# Side-chain swaps in a nanobody against a G-protein alpha subunit

Target, a G-protein alpha subunit from Rhabditida (possibly a single domain): MTYVPTVGIQNVIFTAKNQSFQLFDMGGQKIDRRKWVTMYDGIDAIFFCMAISEYDQMMIEDLNTNRLADSLNLLEIVSSEKKFIKTPIFLFLNETDVFSEKLKLTPLSNFFEDYTGTTEKEALACVESKARERCSQHQGNLYVYYTCAINRKEMGKTLDTVFKKLLKEVR

Starting binder, a 117-residue nanobody: QVQLVESGGGLVQSGDSLRLSCTASGRTESIFKMGWYRQAPGKRRELVADIYGDDDINYADSVKGRFTISRDNTKDTVYLQMNSLKPEDTAVYYCNALTVSDVGRYWGKGTQVTVSS

The predicted pose of the binder on its target:
């Protein structure tokens, strides 16, 4: 069964070139991951999308849960899952344009206690560093991309790079 | 915020047992996962064991069958029962917590475990 993935859909399986992929899209409505997050067998690569601009936002249904912390916690679960332990992970740090604008008014240090940087580049590096640390038990390859869907040309370059790496991993 | 305090480390001989404990305080209702890491001199900090929810427990391969992680009824305290200790278990053992409210990990100050032959 083949699905065409859409932005905002959480935990979708799709098929391309006789290979199966699992998408975790954290930029939309959230499922209760403590209850029934499915880790499917036979997955050839994982796509994990994080909305990094949500670092200052809490979940509507649980005001004690930070949206970015929730995404990082799921990333740790997925990357350490025995079914996925060697499966390549394509991690997209999305909404970089919104993130950059938000930094001007809402300091990242209010939410990242060990962050001491002052520039946008340092802030992005901090978020990437936290995401990579959450994958420290993972034995497969981790590929990290910064994405902003508004910029069509940069998105095309990112997809070309992802496709090249995917061909190496799943061949 | 969350504070973590370890206890129970010490100097023991090969084959002995130790029980480490870690008590969390502060905003403990936000804790998602707790566990133990260790760091030997000159080595990277490595996972020993962690627990989240009621029964999702992970162990490092090097300690499976010898170490047991557990938590008390309040879930504010986790224990690491370390049996059949070996000199290669010598390290500083750190308690660790992840929360649903913060993007970082919380760490205790560590407790030294030294296993002599």
């Amino acid at each position: 069964m083949t699905y065409v993935p859409t932005v905002g859909i959480q935990n979708v399986i799709f098929t391309a070139k006789n290979q199966s992929f699992q998408l975790f899209d954290m930029g939309g409505q959230k499922i209760d991951r403590r209850k029934w997050v499915t880790m499917y067998d036979g997955i050839d690569a994982i796509f994990f999308c994080m909305a990094i601009s949500e670092y200052d936002q809490m979940m509507i249904e649980d005001l004690n849960t930070n949206r970015l912390a929730d995404s990082l916690n799921l990333l740790e679960i997925v990357s350490s899952e025995k079914k996925f332990i060697k499966t390549p992970i394509f991690l997209f740090l999305n909404e970089t344009d919104v993130f950059s604008e938000k930094l001007k008014l809402t300091p990242l240090s209010n939410f990242f206690e060990d962050y001491t940087g002052t520039t946008e580049k340092e802030a992005l590096a901090c978020v990437e560093s936290k995401a990579r640390e959450r994958c420290s038990q993972h034995q497969g390859n981790l590929y990290v991309y910064y994405t902003c869907a508004i910029n069509r040309k940069e998105m095309g370059k990112t997809l070309d790079t992802v496709f090249k790496k995917l061909l190496k991993e799943v061949r | 915020q969350v504070q973590l305090v370890e206890s129970g480390g010490g100097l023991v001989q090969s084959g002995d047992s130790l029980r480490l404990s870690c008590t969390a305080s502060g905003r403990t209702e936000s804790i998602f996962k707790m566990g133990w890491y260790r760091q030997a001199p000159g080595k990277r900090r490595e996972l020993v064991a962690d627990i989240y929810g009621d029964d999702d427990i992970n162990y490092a391969d090097s300690v499976k069958g010898r170490f047991t992680i557990s938590r008390d009824n309040t879930k504010d305290t986790v224990y690491l029962q370390m049996n059949s200790l070996k000199p290669e278990d010598t390290a500083v053992y750190y308690c660790n917590a992840l929360t649903v409210s913060d993007v970082g990990r919380y760490w205790g100050k560590g407790t030294q475990v030294t296993v002599s032959s």

The site was mostly helical, centred on target Leu68 to Ile77, with charged side chains and loops around it. Residues are numbered sequentially along each chain, without an antibody scheme.

In the starting complex, the binder's CDR1 placed Phe32 against target Asn73 and Ile77 and paired Lys33 with target Glu76. Tyr52 in CDR2 also touched target Ile77. CDR3 made backbone hydrogen bonds, set Val103 among nonpolar target residues and paired Arg105 with target Glu76 and Glu133.

All structures and outcomes here were computed, so experiments might show something different.

## 1. L98Y

Binding to the target was examined for L98Y, and the prediction was a large loss relative to the starting design. Leu98 in CDR3 had rested against target Arg134, but with tyrosine the binder could not be placed reliably. The larger, more rigid ring may not have fitted there.

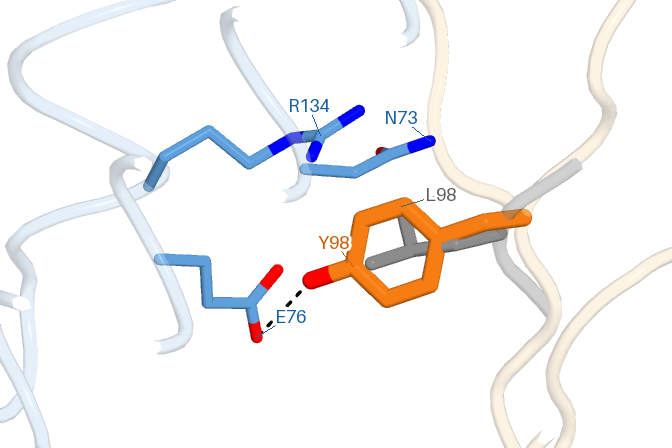
L98Y near target Asn73, Glu76 and Arg134, with the old side chain in gray, the new one in orange and target residues in blue. In every panel, a dashed line is a polar contact in that particular model; the discussion ignores those that don't recur across predictions.

## 2. K33R+Y52D

The K33R+Y52D form was predicted to grip the target far less tightly than the starting design. Binder Lys33 had formed a salt bridge with target Glu76, and binder Tyr52 had covered target Ile77. The mutant gave no dependable complex. Arginine kept the positive charge, whereas aspartate replaced a ring with an acid that target Glu76 might repel, but neither swap was tested alone.

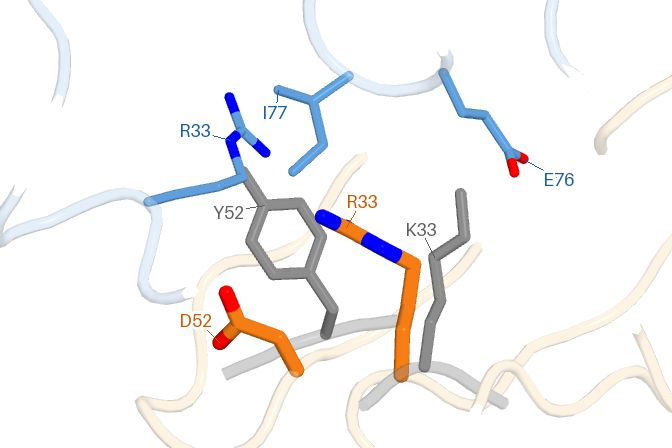
K33R+Y52D with target Arg33, Glu76 and Ile77.

## 3. G53F+D56Y

Mutant G53F+D56Y, modelled against the target, showed a gain in affinity and became the best design so far. Neither CDR2 position had held a consistent contact before. Tyr56 now lay against target Arg34, and binder Asp54 gained a salt bridge to the same arginine, while Phe53 found no steady partner. A ring along an arginine and an acid at its tip are a plausible match, although the credit belongs to the two swaps together.

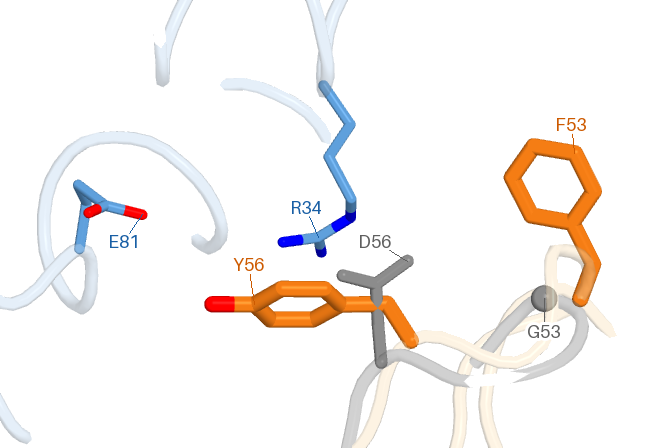
G53F+D56Y with target Arg34 and Glu81.

## 4. R27I+D54V

For R27I+D54V, the computed result was a large loss of binding relative to the best design so far. Arg27 in CDR1 had hydrogen-bonded to target Asn64, and binder Asp54 had paired with target Arg34 despite lying near target Asp32. Neither nonpolar replacement could make such bonds, which may be why no trustworthy pose emerged.

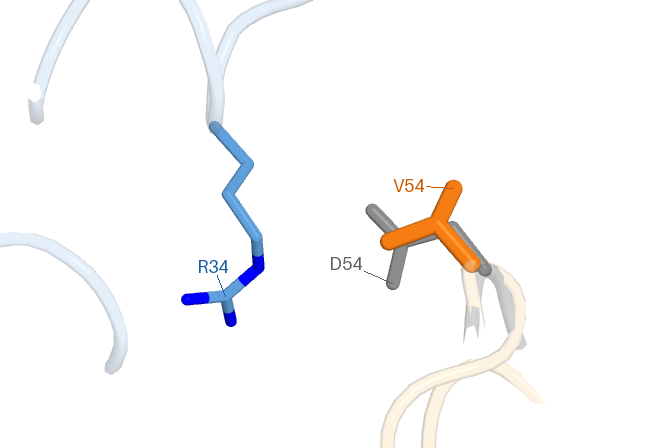
D54V laid onto the earlier design's pose, beside target Arg34.

## 5. S30Y

The S30Y form was expected to hold the target much more weakly than the best design so far. Ser30 in CDR1 had no lasting target contact, yet tyrosine left the binder's placement uncertain. The contacts do not explain this result.

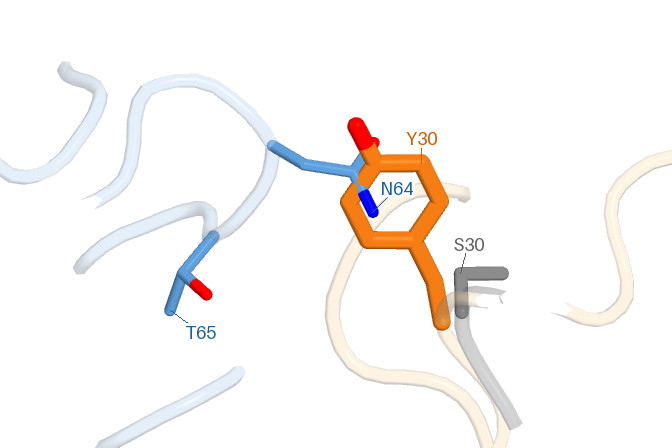
S30Y laid onto the earlier design's pose, near target Asn64 and Thr65.

## 6. L98D+V103M

Mutant L98D+V103M showed a large drop in predicted affinity. In CDR3, Val103 had nestled among target Leu68, Ala69, Leu72 and Phe112. Methionine reached further, to residues including target Tyr55 and Asn66, but lacked valine's backbone hydrogen bond to target Arg134.

Binder Asp98 gave up leucine's contact with target Arg134 and put a negative charge near target Glu76, while binder Arg105 lost its salt bridge to that glutamate and its packing against target Glu133. Repulsion, crowding or both could have been responsible.

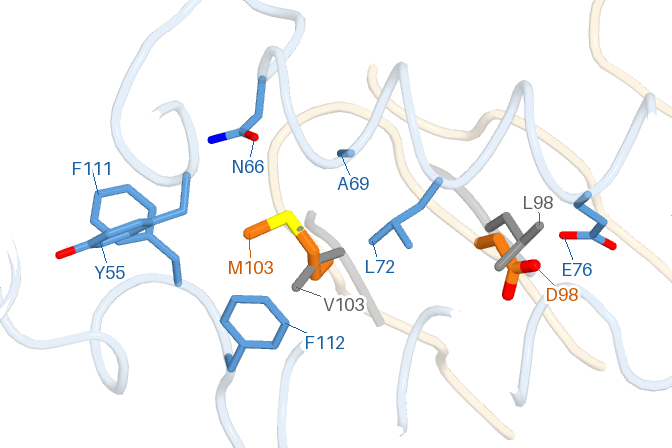
L98D+V103M with target Tyr55, Asn66, Ala69, Leu72, Glu76, Phe111 and Phe112.

## 7. V103F

Binding was computed for V103F, and it fell far below that of the best design so far. With phenylalanine replacing the valine in the target's nonpolar patch, no convincing complex formed. The ring suited the patch chemically, so its size or shape was the likelier problem.

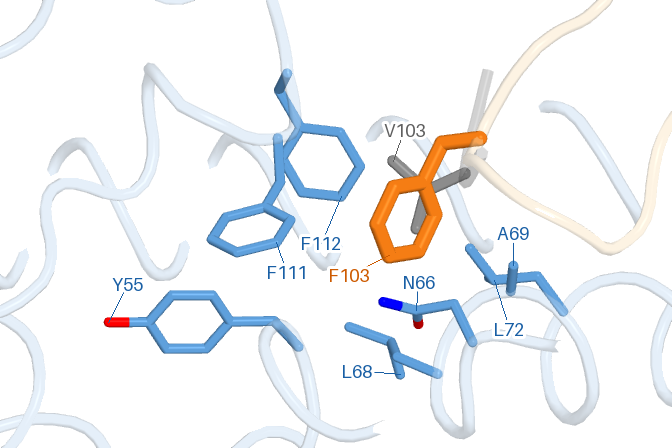
V103F among target Tyr55, Leu68, Ala69, Leu72, Phe111 and Phe112.

## 8. D54S+T99I

The D54S+T99I form had a far looser predicted grip and no reliable pose. Serine removed the charge that binder Asp54 had offered target Arg34. Thr99 in CDR3 had made a backbone hydrogen bond to target Asn73, which isoleucine could in principle keep unless it reshaped the loop. The two effects could not be separated.

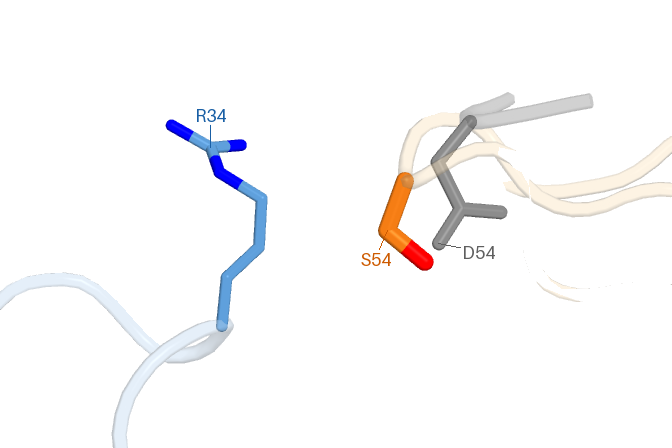
D54S beside target Arg34.

## 9. V100Y

Mutant V100Y gained predicted affinity and became the best design so far, carrying G53F+D56Y with it. Val100 in CDR3 had touched target Thr65 and made a backbone-to-backbone hydrogen bond with target Asn66. Tyrosine kept both and also reached target Lys30, Asp70 and Asn73, a polar surface that probably suited a broad ring with a hydroxyl tip.

Elsewhere, binder Phe32 and Tyr52 settled against target Glu76, with Tyr52 adding a hydrogen bond, and binder Lys64 no longer sat near target Lys82. Binder Arg105 lost its salt bridge to target Glu76, and binder Val103 its backbone bond to target Arg134.

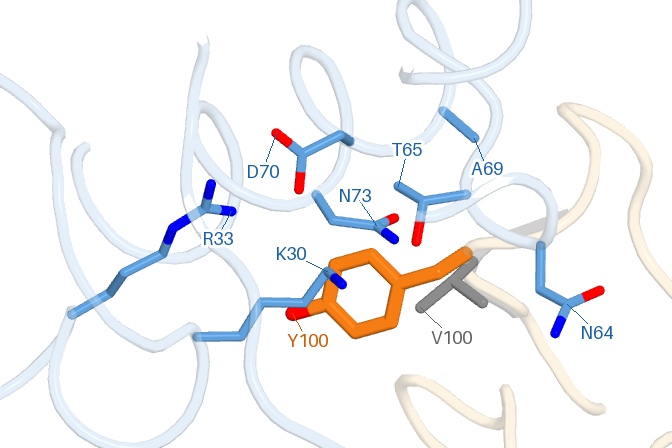
V100Y with target Lys30, Thr65, Asp70, Asn73 and their neighbours.

## 10. Y100M

When binding was modelled for Y100M, the result was a loss relative to the best design so far. Methionine kept the backbone bond with target Asn66 but none of tyrosine's packing. Binder Phe32 also parted from target Glu76, and binder Val103 from target Phe111. A flexible chain apparently could not stand in for the flat ring.

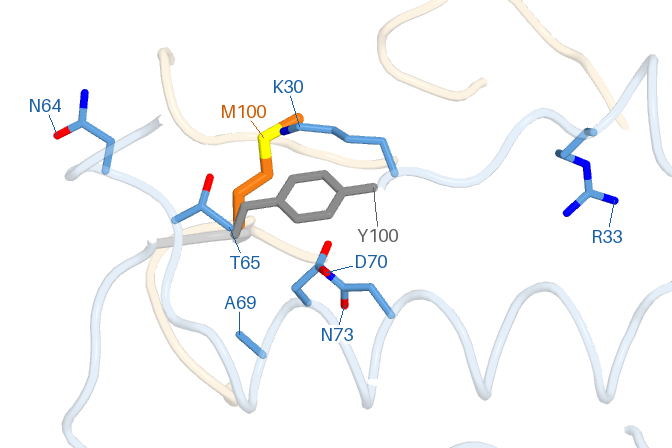
Y100M with target Lys30, Thr65, Asp70, Asn73 and their neighbours.

## 11. F32R

The F32R form was predicted to bind far less tightly. Phe32 in CDR1 had lain across target Asn73, Glu76 and Ile77, whereas the arginine mutant could not be positioned with confidence. Although an acid was nearby, this helix face seemed to need the ring's packing more than another positive charge.

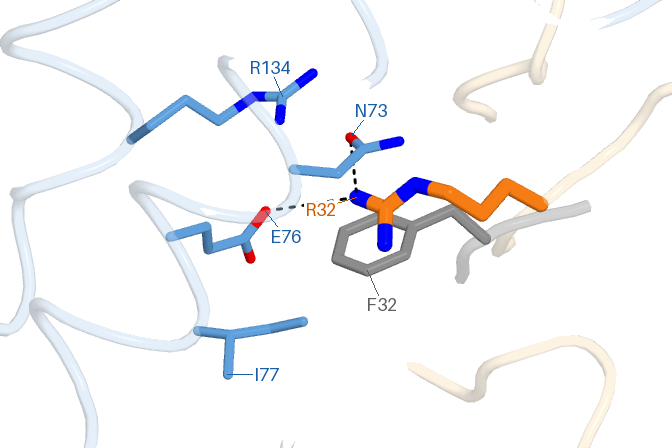
F32R with target Asn73, Glu76, Ile77 and Arg134.

## 12. D54E

Mutant D54E suffered a large loss in computed affinity. Binder Asp54 had touched target Ile31 and formed a salt bridge with target Arg34, but glutamate only grazed the arginine. Binder Phe32 and Tyr52 lost their contacts with target Glu76, and Tyr52 moved onto target Ile77. Binder Val103 regained its backbone bond, while binder Lys64 again approached target Lys82. Since the charge was unchanged, the extra methylene probably spoiled the geometry.

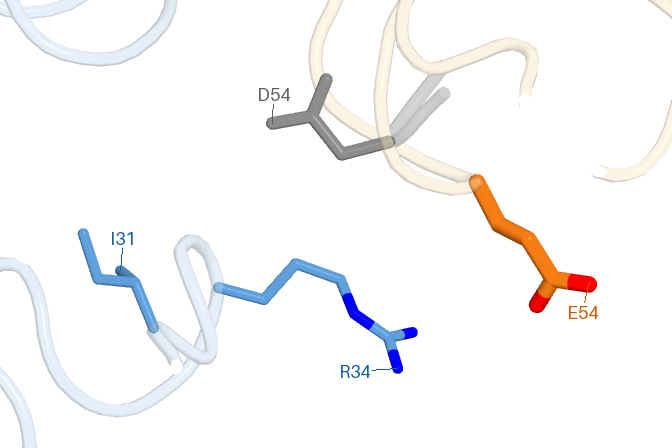
D54E with target Ile31 and Arg34.

## 13. Y52W+Y56E

Predicted binding for Y52W+Y56E was about level with the best design so far, and the swaps were not kept. In CDR2, Trp52 lacked tyrosine's hydrogen bond to target Glu76 but spread across target Arg34, Glu76 and Ile77. Binder Glu56 lay against target Arg34 as tyrosine had, and binder Phe53 reached target Ile77. Wider packing may have offset the missing bond.

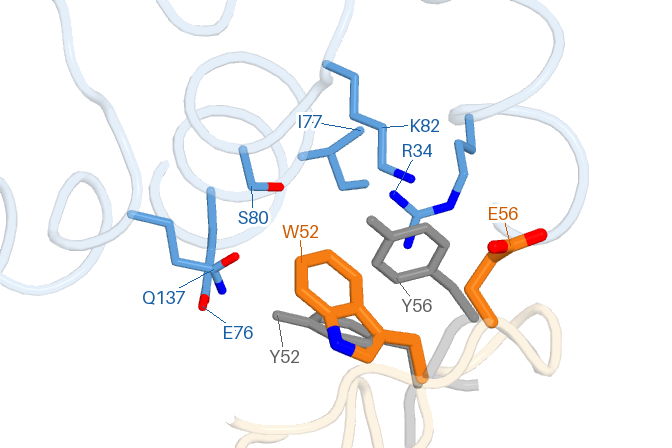
Y52W+Y56E with target Arg34, Glu76, Ile77, Ser80, Lys82 and Gln137.

## 14. F32Y+F53S

The F32Y+F53S form held the target less tightly in the prediction, and its pose shifted. Binder Tyr32 touched only target Asn73, giving up Glu76 and Ile77. Binder Phe53 had by now been resting on target Lys30 and Ile31, which serine did not do.

Framework residues Arg45 and Leu47 gained backbone hydrogen bonds to target Gln137, but binder Tyr52 let go of target Glu76, and binder Thr99 of target Asn73. Reduced packing at either swapped position could explain the decline.

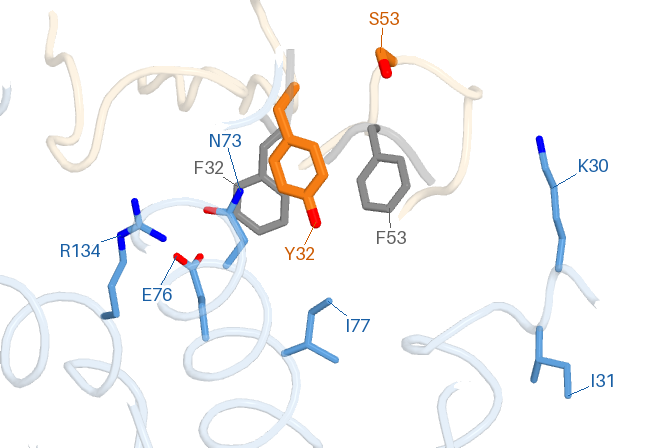
F32Y+F53S with target Lys30, Ile31, Asn73, Glu76, Ile77 and Arg134.

## 15. D54Y

Mutant D54Y, modelled against the target, showed a steep fall in affinity. The pose moved, and binder Tyr54 met target Val4 and Pro5 instead of Ile31 and Arg34, with binder Phe53 also touching that proline. Binder Phe32 and Tyr52 again lost target Glu76. The new nonpolar contacts seemed a poor exchange for the salt bridge and the earlier seating.

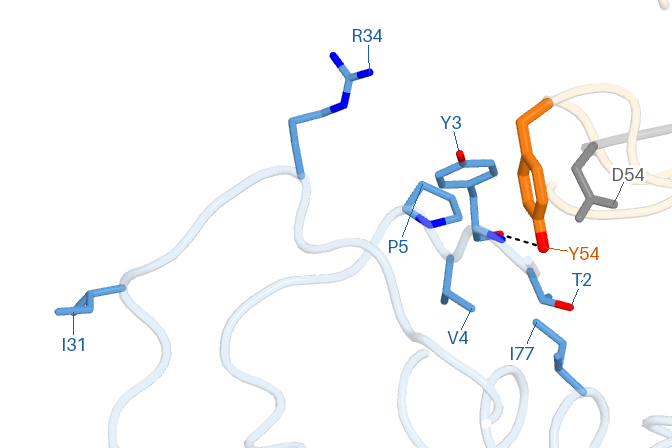
D54Y with target Thr2 to Pro5, Ile31, Arg34 and Ile77.

## 16. R27T

For R27T, computed binding roughly matched the best design so far, which stayed unchanged. Threonine lost the hydrogen bond from binder Arg27 to target Asn64, while binder Asn58 gained one to target Gln137. The original bond either mattered little or was compensated.

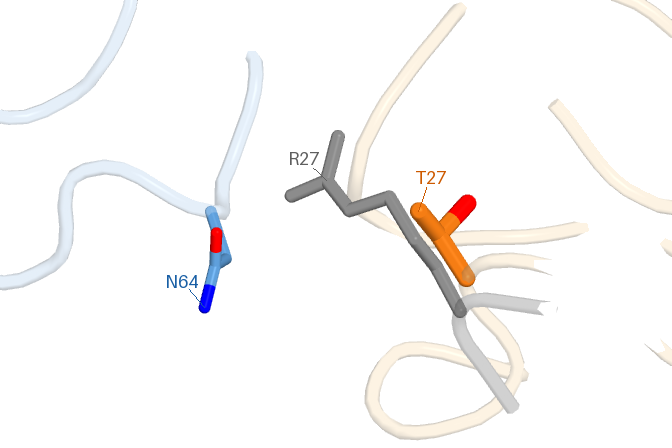
R27T beside target Asn64.

## 17. Y56D+S101E

The Y56D+S101E form was expected to grip far more weakly and gave no credible complex. Aspartate removed the binder ring that had lain on target Arg34. Ser101 in CDR3 had only brushed target Met58, Asn64 and Asn66, where a longer, charged side chain may not have fitted. Neither swap can be blamed alone.

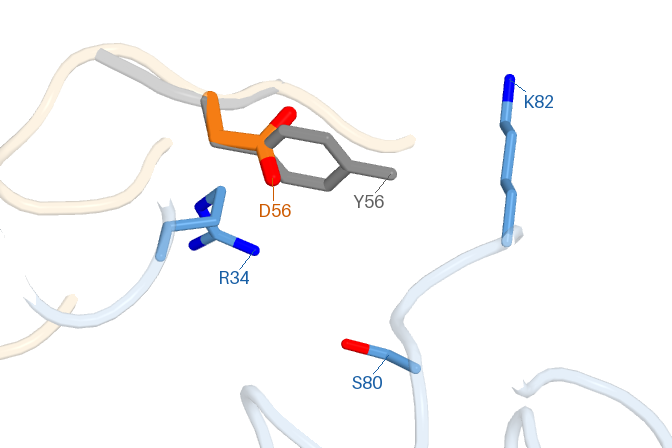
Y56D laid onto the earlier design's pose, with target Arg34, Ser80 and Lys82.

## The final design

The best design overall carried G53F+D56Y+V100Y. It was predicted to bind far better than the starting nanobody, with a confidently modelled interface.

Final sequence: QVQLVESGGGLVQSGDSLRLSCTASGRTESIFKMGWYRQAPGKRRELVADIYFDDYINYADSVKGRFTISRDNTKDTVYLQMNSLKPEDTAVYYCNALTYSDVGRYWGKGTQVTVSS

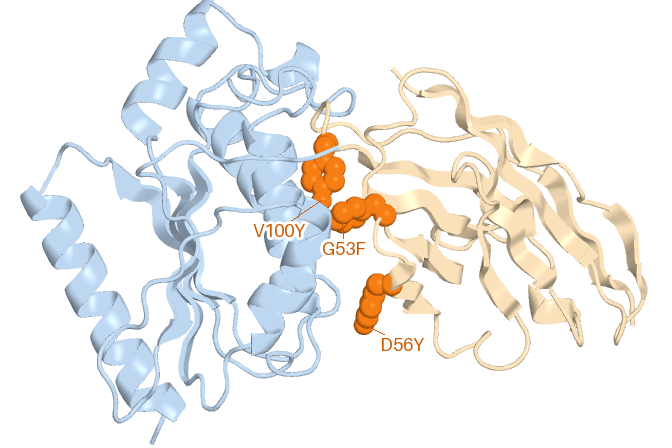
The whole final complex, with the target in pale blue, the binder in pale orange and the side chains of G53F+D56Y+V100Y as orange spheres.

## What this target wants from a binder

In CDR3, the predictions favored tyrosine at 100 over valine or methionine, spanning the polar surface around target Thr65 and Asp70. They also favored compact Val103 in the nonpolar patch and Leu98 against target Arg134. On the target helix from Asn73 to Ile77, the preferred arrangement combined binder Phe32, a salt bridge from Lys33 and an aromatic residue at 52.

At target Arg34, the predictions favored the short acid of binder Asp54, since every mutant that replaced it fared far worse, even with glutamate. The flanking Phe53 and Tyr56 helped as a pair, though Glu56 was tolerated alongside Trp52. Binder position 27 accepted threonine.

The predictions argued against tyrosine at binder positions 30 and 98, phenylalanine at 103 and arginine at 32. Less certainly, because they came in paired swaps, acids at 52, 98 and 101 were also disfavored.